The target is the molybdopterin synthase sulfur carrier subunit from the Terrabacteria group.

Target sequence: MATIRIPTPMRRYTNGERLITVTAGTLAAAIADLDRRFPGVRERLLDGEGQLHRFVSVFVGEEDVRLLQGLETPVDEQTEISIIPAMAGGGH

Starting nanobody, numbered sequentially along the chain: DVQLVESGGGLVQAGGSLRVSCAASGRLSDIKAFGWFRQAPGKEREFVAAITWSRGSTYYADSVKGRFTISRDSAKNTVYLQMNSLKPEDTAVYYCAAADTVNPRLLRLPGAYDYWGQGTQVTVSS

Here is the predicted structure of the unmutated complex.
């Protein structure tokens, strides 16, 4: 099982939880597992074409998945997945 | 719940020095790092510096490296930013932020920080 770190703006979709254990494998599989447990989360991460939204960055460990294999990026049980929303003006 | 309060901002002449402080309180057990960000009028908030709490590892934006020093006082739960050789382009509101990660790539990103202070104004006159 891998771990997803949920940013504050999304925690209302995960019942307030900041760390969620998900299926290891690929990022796509991890997102599908997350959405199965918290319906609606997928639409906050993926657009209508099934790609990551431009206003969201996803890191597998220390690397942005856009510099790796995107949604097909391997995710093992030792790696944290971090969801990083774009912020236009924090504190407003 | 975590509260961050910045202080120490003000007006300073170019070439001068200023130290800003960030006092942290509340539920700090999950907090692993602190960062300073700044925002000038009409610009996006930008990374300045970060420090990890346990190890004290420090990271800086290129624009401030060699001039600014981030530090911490664990007994007071306080983070400092010592700003030397100040320039007019350093004028901004400076924000303290806290995160539950030590990942250096994430610490440069505002979206990785869950808690933010209200900011303190630093103005550098020519």
């Amino acid at each position: 099982m891998a771990t997803i770190r949920i940013p504050t703006p999304m925690r209302r979709y995960t019942n307030g939880e900041r760390l969620i254990t998900v299926t290891a494998g690929t990022l796509a599989a991890a997102i599908a597992d997350l959405d199965r447990r918290f319906p609606g989360v997928r639409e906050r991460l993926l657009d209508g074409e099934g790609q990551l939204h431009r206003f969201v960055s996803v890191f597998v460990g220390e690397e942005d998945v856009r510099l790796l294999q995107g949604l097909e990026t391997p995710v093992d049980e030792q790696t944290e997945i971090s969801i990083i929303p774009a912020m236009a003006g924090g504190g407003h | 719940d975590v509260q961050l309060v910045e202080s120490g901002g003000g007006l300073v002449q170019a070439g001068g020095s200023l130290r800003v402080s960030c006092a942290a309180s509340g539920r700090l057990s999950d907090i692993k790092a602190f960062g300073w960000f700044r925002q000038a009028p009409g610009k996006e908030r930008e990374f300045v510096a970060a420090i990890t709490w346990s190890r004290g590892s420090t990271y800086y934006a290129d624009s401030v490296k060699g001039r600014f020093t981030i530090s911490r006082d664990s007994a007071k739960n306080t983070v400092y930013l010592q700003m030397n050789s100040l320039k007019p382009e350093d004028t901004a509101v400076y924000y303290c932020a806290a995160a539950d990660t030590v990942n250096p790539r994430l610490l440069r990103l505002p979206g990785a920080y869950d808690y933010w202070g209200q900011g303190t104004q630093v103005t550098v006159s020519s």

All structures and binding outcomes described here are computed predictions rather than measurements.

## Variant 1

The changes D100S/L106F, both in the binder's CDR3, have a negative predicted effect. In the parent, here the starting design, D100 forms salt bridges with target R5 and R18, while L106 rests against the hydrophobic target residues F59 and I84. Serine gives up the charge and phenylalanine adds bulk. The variant cannot be placed reliably, and either change could be responsible.

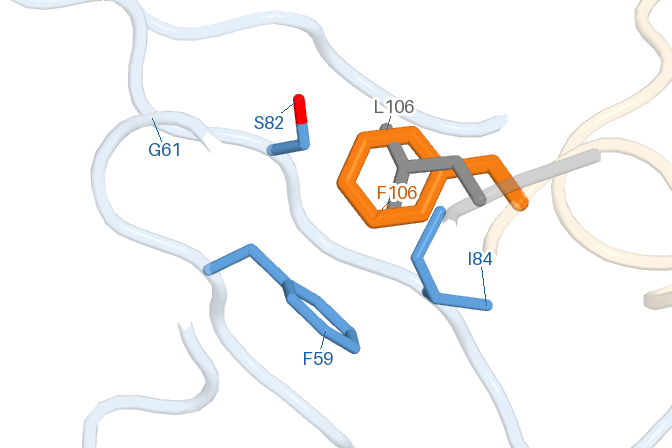
L106F near target F59, G61, S82 and I84, with the old side chain gray, the new one orange and target residues blue. In every panel, a dashed line is a polar contact in that particular model; the discussion ignores those that don't recur across predictions.

## Variant 2

For G111S, the predicted effect is negative. The parent's G111 grazes target I84, P85 and M87, and with serine the binding mode becomes uncertain. The loop may need glycine's small size or backbone freedom to sit this way.

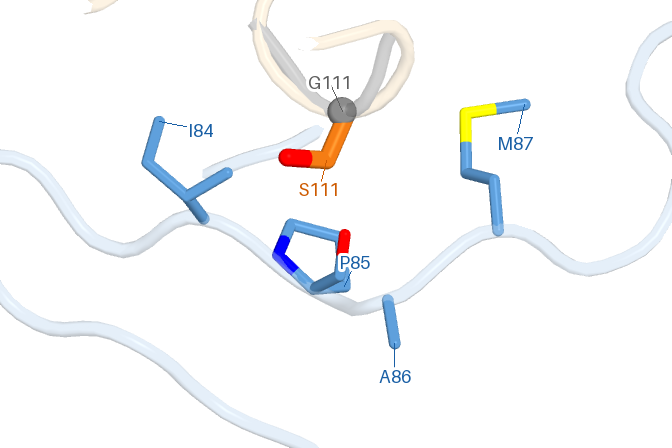
G111S overlaid on the parent's pose, beside target I84, P85 and M87.

## Variant 3

D100W/N103I/L109N/D114N has a strongly negative predicted effect. It removes the binder's acids facing target R5, R11 and R18, replaces N103, which hydrogen-bonds to the backbone of target G61, and puts a polar amide against target F59 and I84. No dependable pose emerges, and the losses cannot be separated.

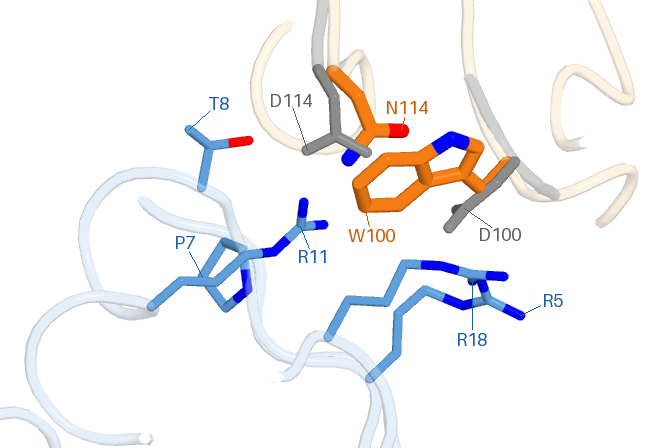
D100W and D114N overlaid on the parent's pose, near target R5, T8, R11 and R18.

## Variant 4

With R105I/L106M/L109I/G111M, the predicted effect is negative. The parent's R105 hydrogen-bonds to the backbone of target E62 and pairs with target E63, and an isoleucine side chain can do neither. The other changes reshape the surface facing target F59 and I84. The resulting pose is too uncertain to interpret.

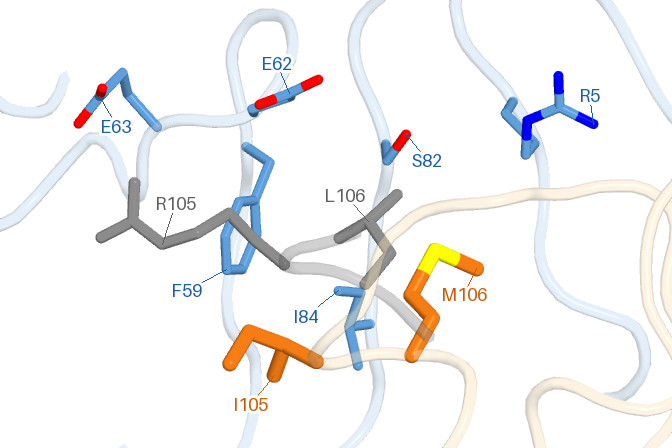
L106M and R105I near target F59, E62, E63 and I84.

## Variant 5

The predicted effect of P104N/L106N is strongly negative. Binder P104 only brushes target E62, whereas L106 covers target F59 and I84. A polar amide on that hydrophobic patch is a plausible cause, although the changes are made together and the variant has no reliable placement.

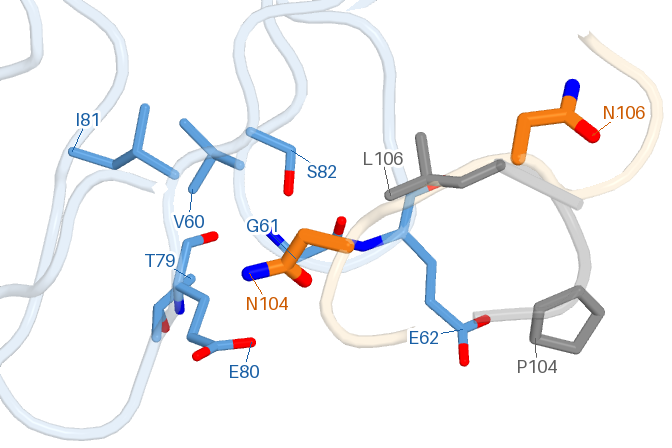
L106N and P104N overlaid on the parent's pose, near target G61, E62, E80 and S82.

## Variant 6

R105M/G111D is predicted to be neutral. The binder adopts a different pose, in which M105 lies against target F59 and I84, away from the glutamates that arginine engaged, and D111 makes no lasting contact. This outcome therefore says little about either change in the original pose. The parent is kept.

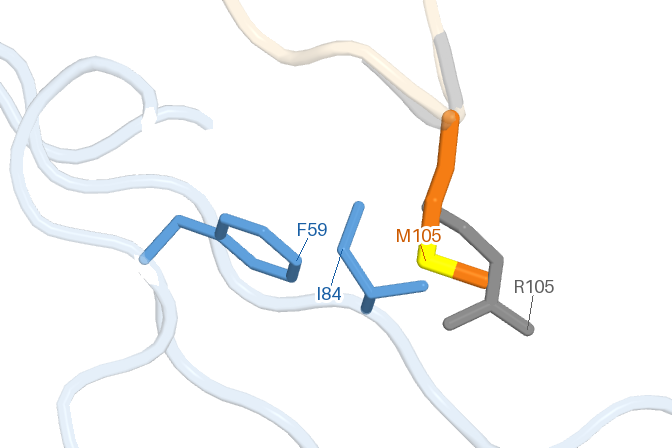
R105M near target F59 and I84, with the old binder overlaid on the new pose.

## Variant 7

N103Y has a positive predicted effect. Asparagine hydrogen-bonded to the backbone of target G61 and touched target E62. Tyrosine lies across both and reaches target E80 with a hydrogen bond. A flat ring with a polar tip appears to suit this loop, where glycine leaves the backbone exposed. Binder D100 also gains contact with target R18, and this variant becomes the parent.

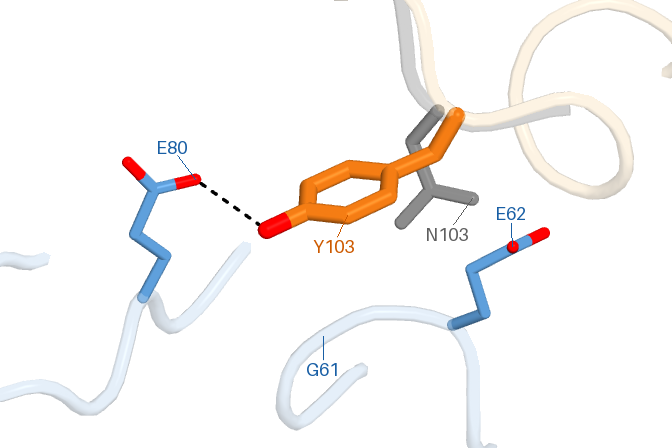
N103Y with target G61, E62 and E80.

## Variant 8

For K32L/Y103W/R105S/L106R, the predicted effect is strongly negative. Binder K32, in CDR1, has no stable contact to lose. The other changes remove the tyrosine hydroxyl, break the salt bridge to target E63 and bring a charge to target F59. Any could contribute, and the pose is unresolved.

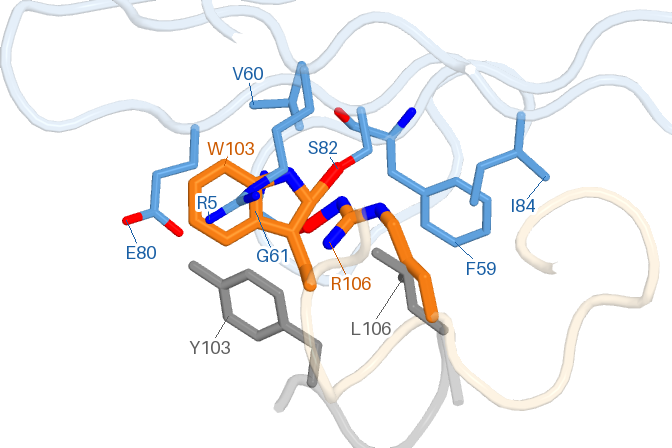
L106R and Y103W near target F59, G61, E80 and I84.

## Variant 9

K32R/L109F/P110I/G111D gives a strongly negative predicted effect. Of these binder residues, only L109 makes firm contact in the parent, with target F59 and I84. Enlarging it while replacing the neighboring proline and glycine may distort CDR3, but no trustworthy pose is available to confirm this.

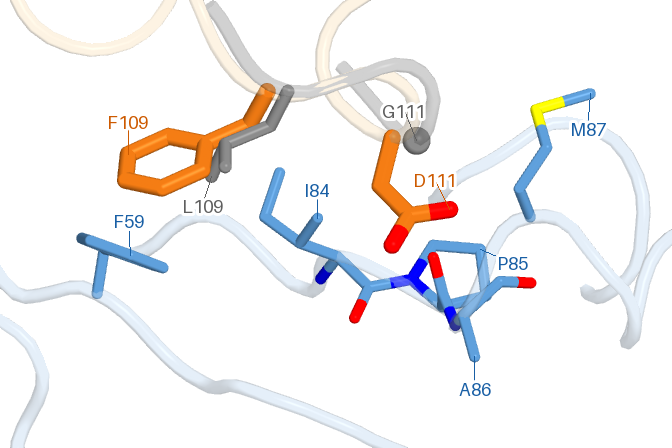
G111D and L109F overlaid on the parent's pose, near target F59, I84, P85 and M87.

## Variant 10

The predicted effect of D30W/D100E/V102P/P104N is positive. E100 keeps the salt bridges to target R5 and R18 and adds one to target R11, probably because glutamate reaches farther than aspartate. W30, in CDR1, gives up a salt bridge but still lies against target R18, and aromatic rings often pair well with arginine.

P102 meets target E80, where valine made no lasting contact, and binder Y103 now hydrogen-bonds to that residue's backbone. N104 touches target E62 more lightly than proline did. The credit belongs to the set, which is carried forward as the new parent.

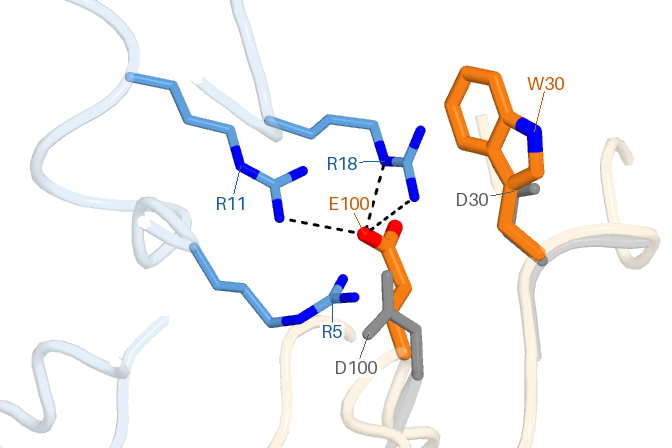
D100E and D30W with target R5, R11 and R18.

## Variant 11

With K32L/S57T, the predicted effect is negative. Neither binder position, in CDR1 and CDR2 respectively, holds a contact before or after, and binder E100 even gains a backbone hydrogen bond to target R5. The contacts do not explain the decline.

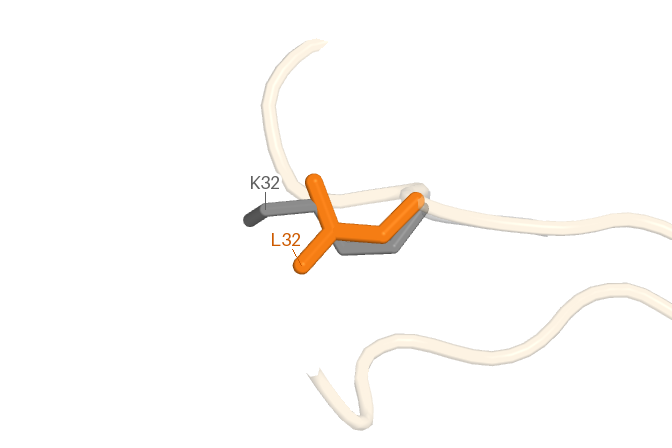
K32L, with no target residue close enough to be drawn.

## Variant 12

K32L/Y115S has a negative predicted effect. L32 now grazes target R5, while S115 loses tyrosine's slight contact with target R11. Despite new hydrogen bonds elsewhere, binder E100 loses its salt bridge to target R5, P102 leaves target E80, and Y103 no longer bonds to that residue's backbone. K32L is shared with variant 11, which makes it a suspect, though it is not tested alone.

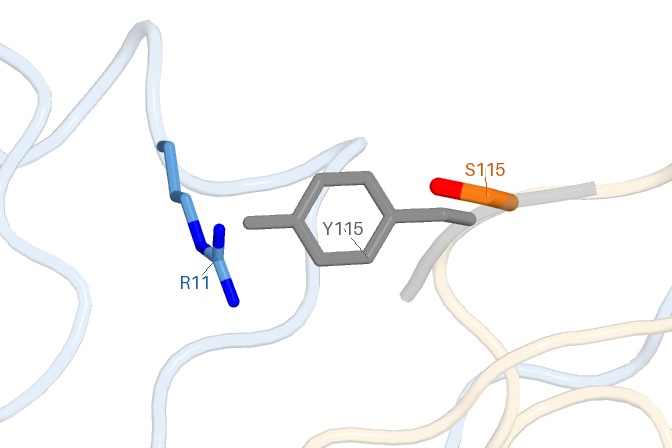
Y115S near target R11.

## Variant 13

For L106I, the predicted effect is strongly negative. Isoleucine keeps leucine's contact with target F59 and adds target I84, but binder P102 and Y103 lose their packing against target E80, along with the tyrosine's backbone hydrogen bond. Branching closer to the backbone may shift the loop. Even a conservative change that gains local contact can disturb its neighbors.

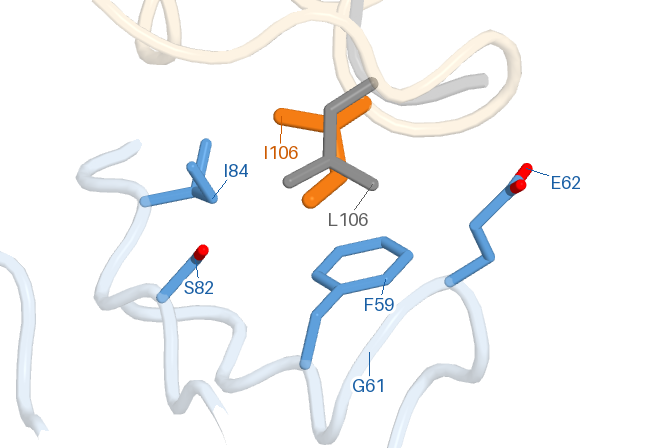
L106I near target F59, G61, E62 and I84.

## Variant 14

R55G is neutral in the prediction. This binder CDR2 position makes no sustained contact as either arginine or glycine, consistent with a side chain that contributes little. The parent is unchanged.

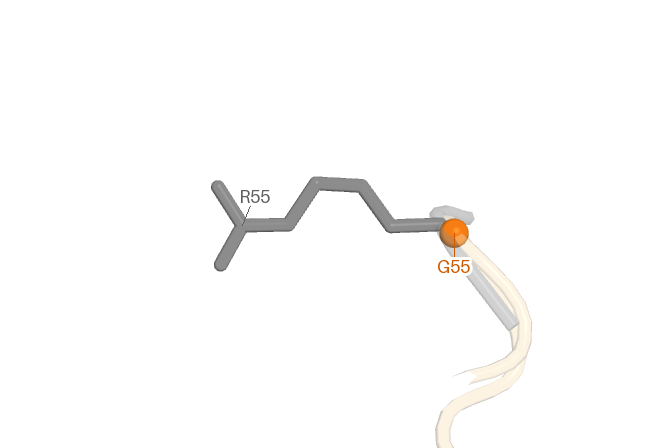
R55G, with no target residue near enough to be shown.

## Variant 15

The predicted effect of Y103W/R105L/A112L/Y113R is strongly negative. The changes replace binder residues that grip target G61, E62, E63 and E80, add bulk where A112 skims target I84, and put a charge at a position with no stable contact. The pose is uncertain, so no single cause can be assigned.

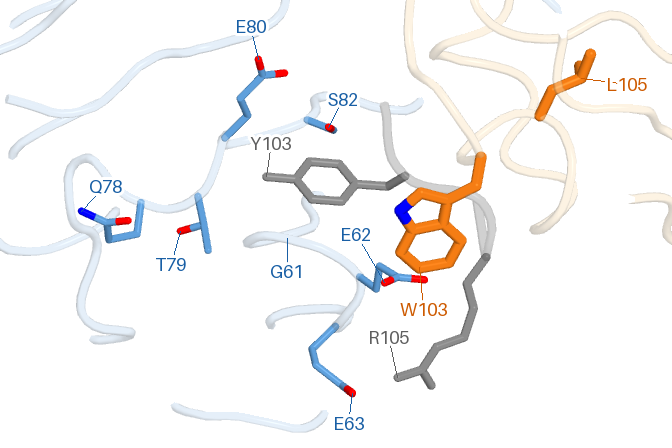
Y103W and R105L overlaid on the parent's pose, near target G61, E62, E63 and E80.

## Variant 16

D114P has a strongly negative predicted effect. The binder's aspartate forms a salt bridge with target R11 and a backbone hydrogen bond with target T8. Proline has neither a charge nor a backbone NH, and it merely brushes T8. Losing this anchor probably unsettles the loop, since binder P102 also leaves target E80 and E100 packs less against target R18.

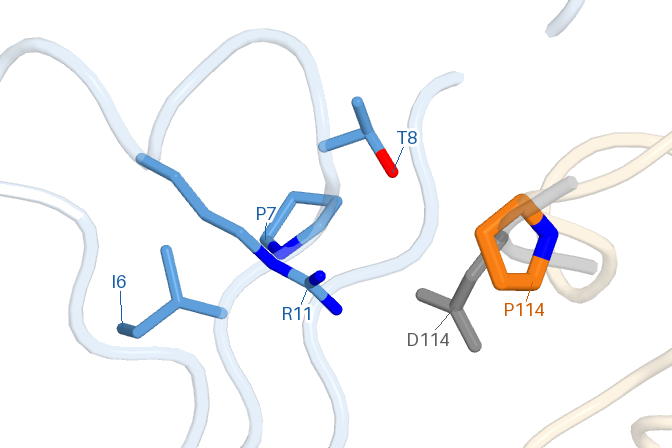
D114P near target P7, T8 and R11.

## Variant 17

With R108Y/Y115S, the predicted effect is positive. Binder position 108 makes no lasting contact in either form, and S115 gives up a slight contact with target R11, so the contacts do not account for the gain. Y115S also appears in the unfavorable variant 12, and neither change is isolated. Both pass into the new parent.

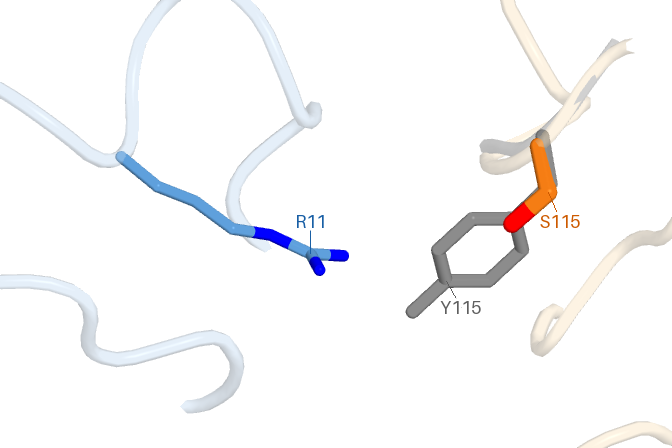
Y115S beside target R11.

## Variant 18

The predicted effect of R105K is neutral. Lysine retains the packing and backbone hydrogen bond with target E62 but loses the salt bridge to target E63, while binder N104 gains a backbone hydrogen bond to E62. The salt bridge thus seems dispensable, or its loss is offset. The parent keeps arginine.

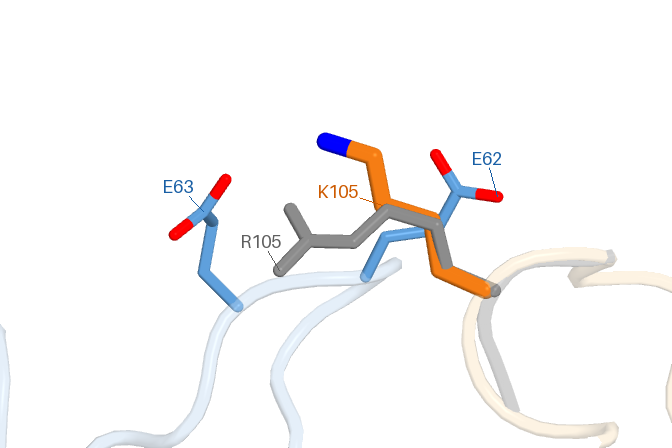
R105K with target E62 and E63.

## Variant 19

Y103W/R105I/L106I/G111P gives a strongly negative predicted effect. It replaces binder residues that contact target F59, G61, E62, E63 and E80, and stiffens the loop beside target I84 and P85. No reliable pose is found. L106I is already strongly unfavorable alone, so the other changes cannot be judged individually.

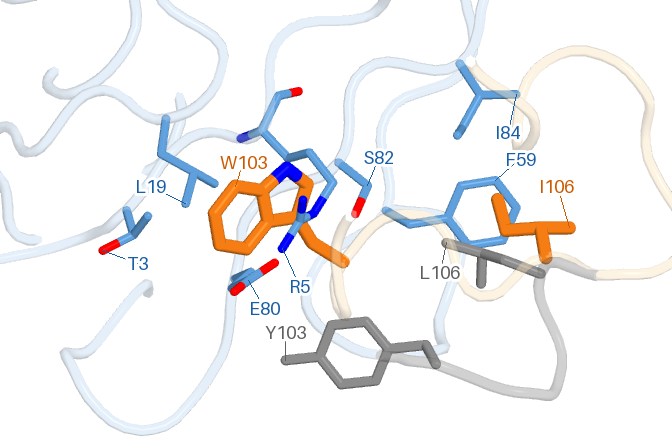
Y103W and L106I overlaid on the parent's pose, near target F59, E80, S82 and I84.

## What the target wants from a binder

The best design is variant 17, which carries D30W/D100E/V102P/N103Y/P104N/R108Y/Y115S. It is predicted to bind far better than the starting nanobody, with a confidently modelled interface.

Final sequence: DVQLVESGGGLVQAGGSLRVSCAASGRLSWIKAFGWFRQAPGKEREFVAAITWSRGSTYYADSVKGRFTISRDSAKNTVYLQMNSLKPEDTAVYYCAAAETPYNRLLYLPGAYDSWGQGTQVTVSS

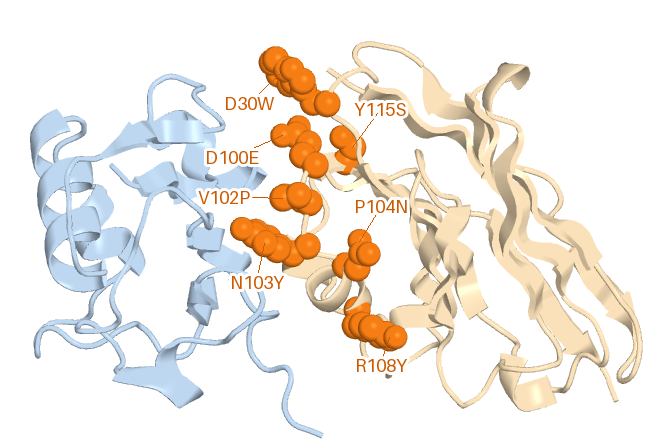
The final complex, with the target pale blue, the binder pale orange and side chains that differ from the start as orange spheres.

The predictions favor an interface carried mainly by CDR3. The target's arginines call for acids: binder E100 reaches R5, R11 and R18, while binder D114 engages R11 and T8. Binder W30 adds an aromatic face against target R18, and framework E44 touches target G90.

Along target G61, E62 and E80, the predictions favor binder Y103, the only improvement isolated as a single change, with P102 beside it. At binder position 105, a long basic side chain fits against target E62, and arginine and lysine serve about equally. The target's hydrophobic F59 and I84 are best met by the binder's L106 and L109, with G111 leaving room nearby.

The predictions argue against L106I, D114P and G111S, each unfavorable alone. With less certainty, because the changes come in groups, they also argue against removing the acid at binder position 100, placing polar side chains at 106 or 109, and introducing K32L or Y103W.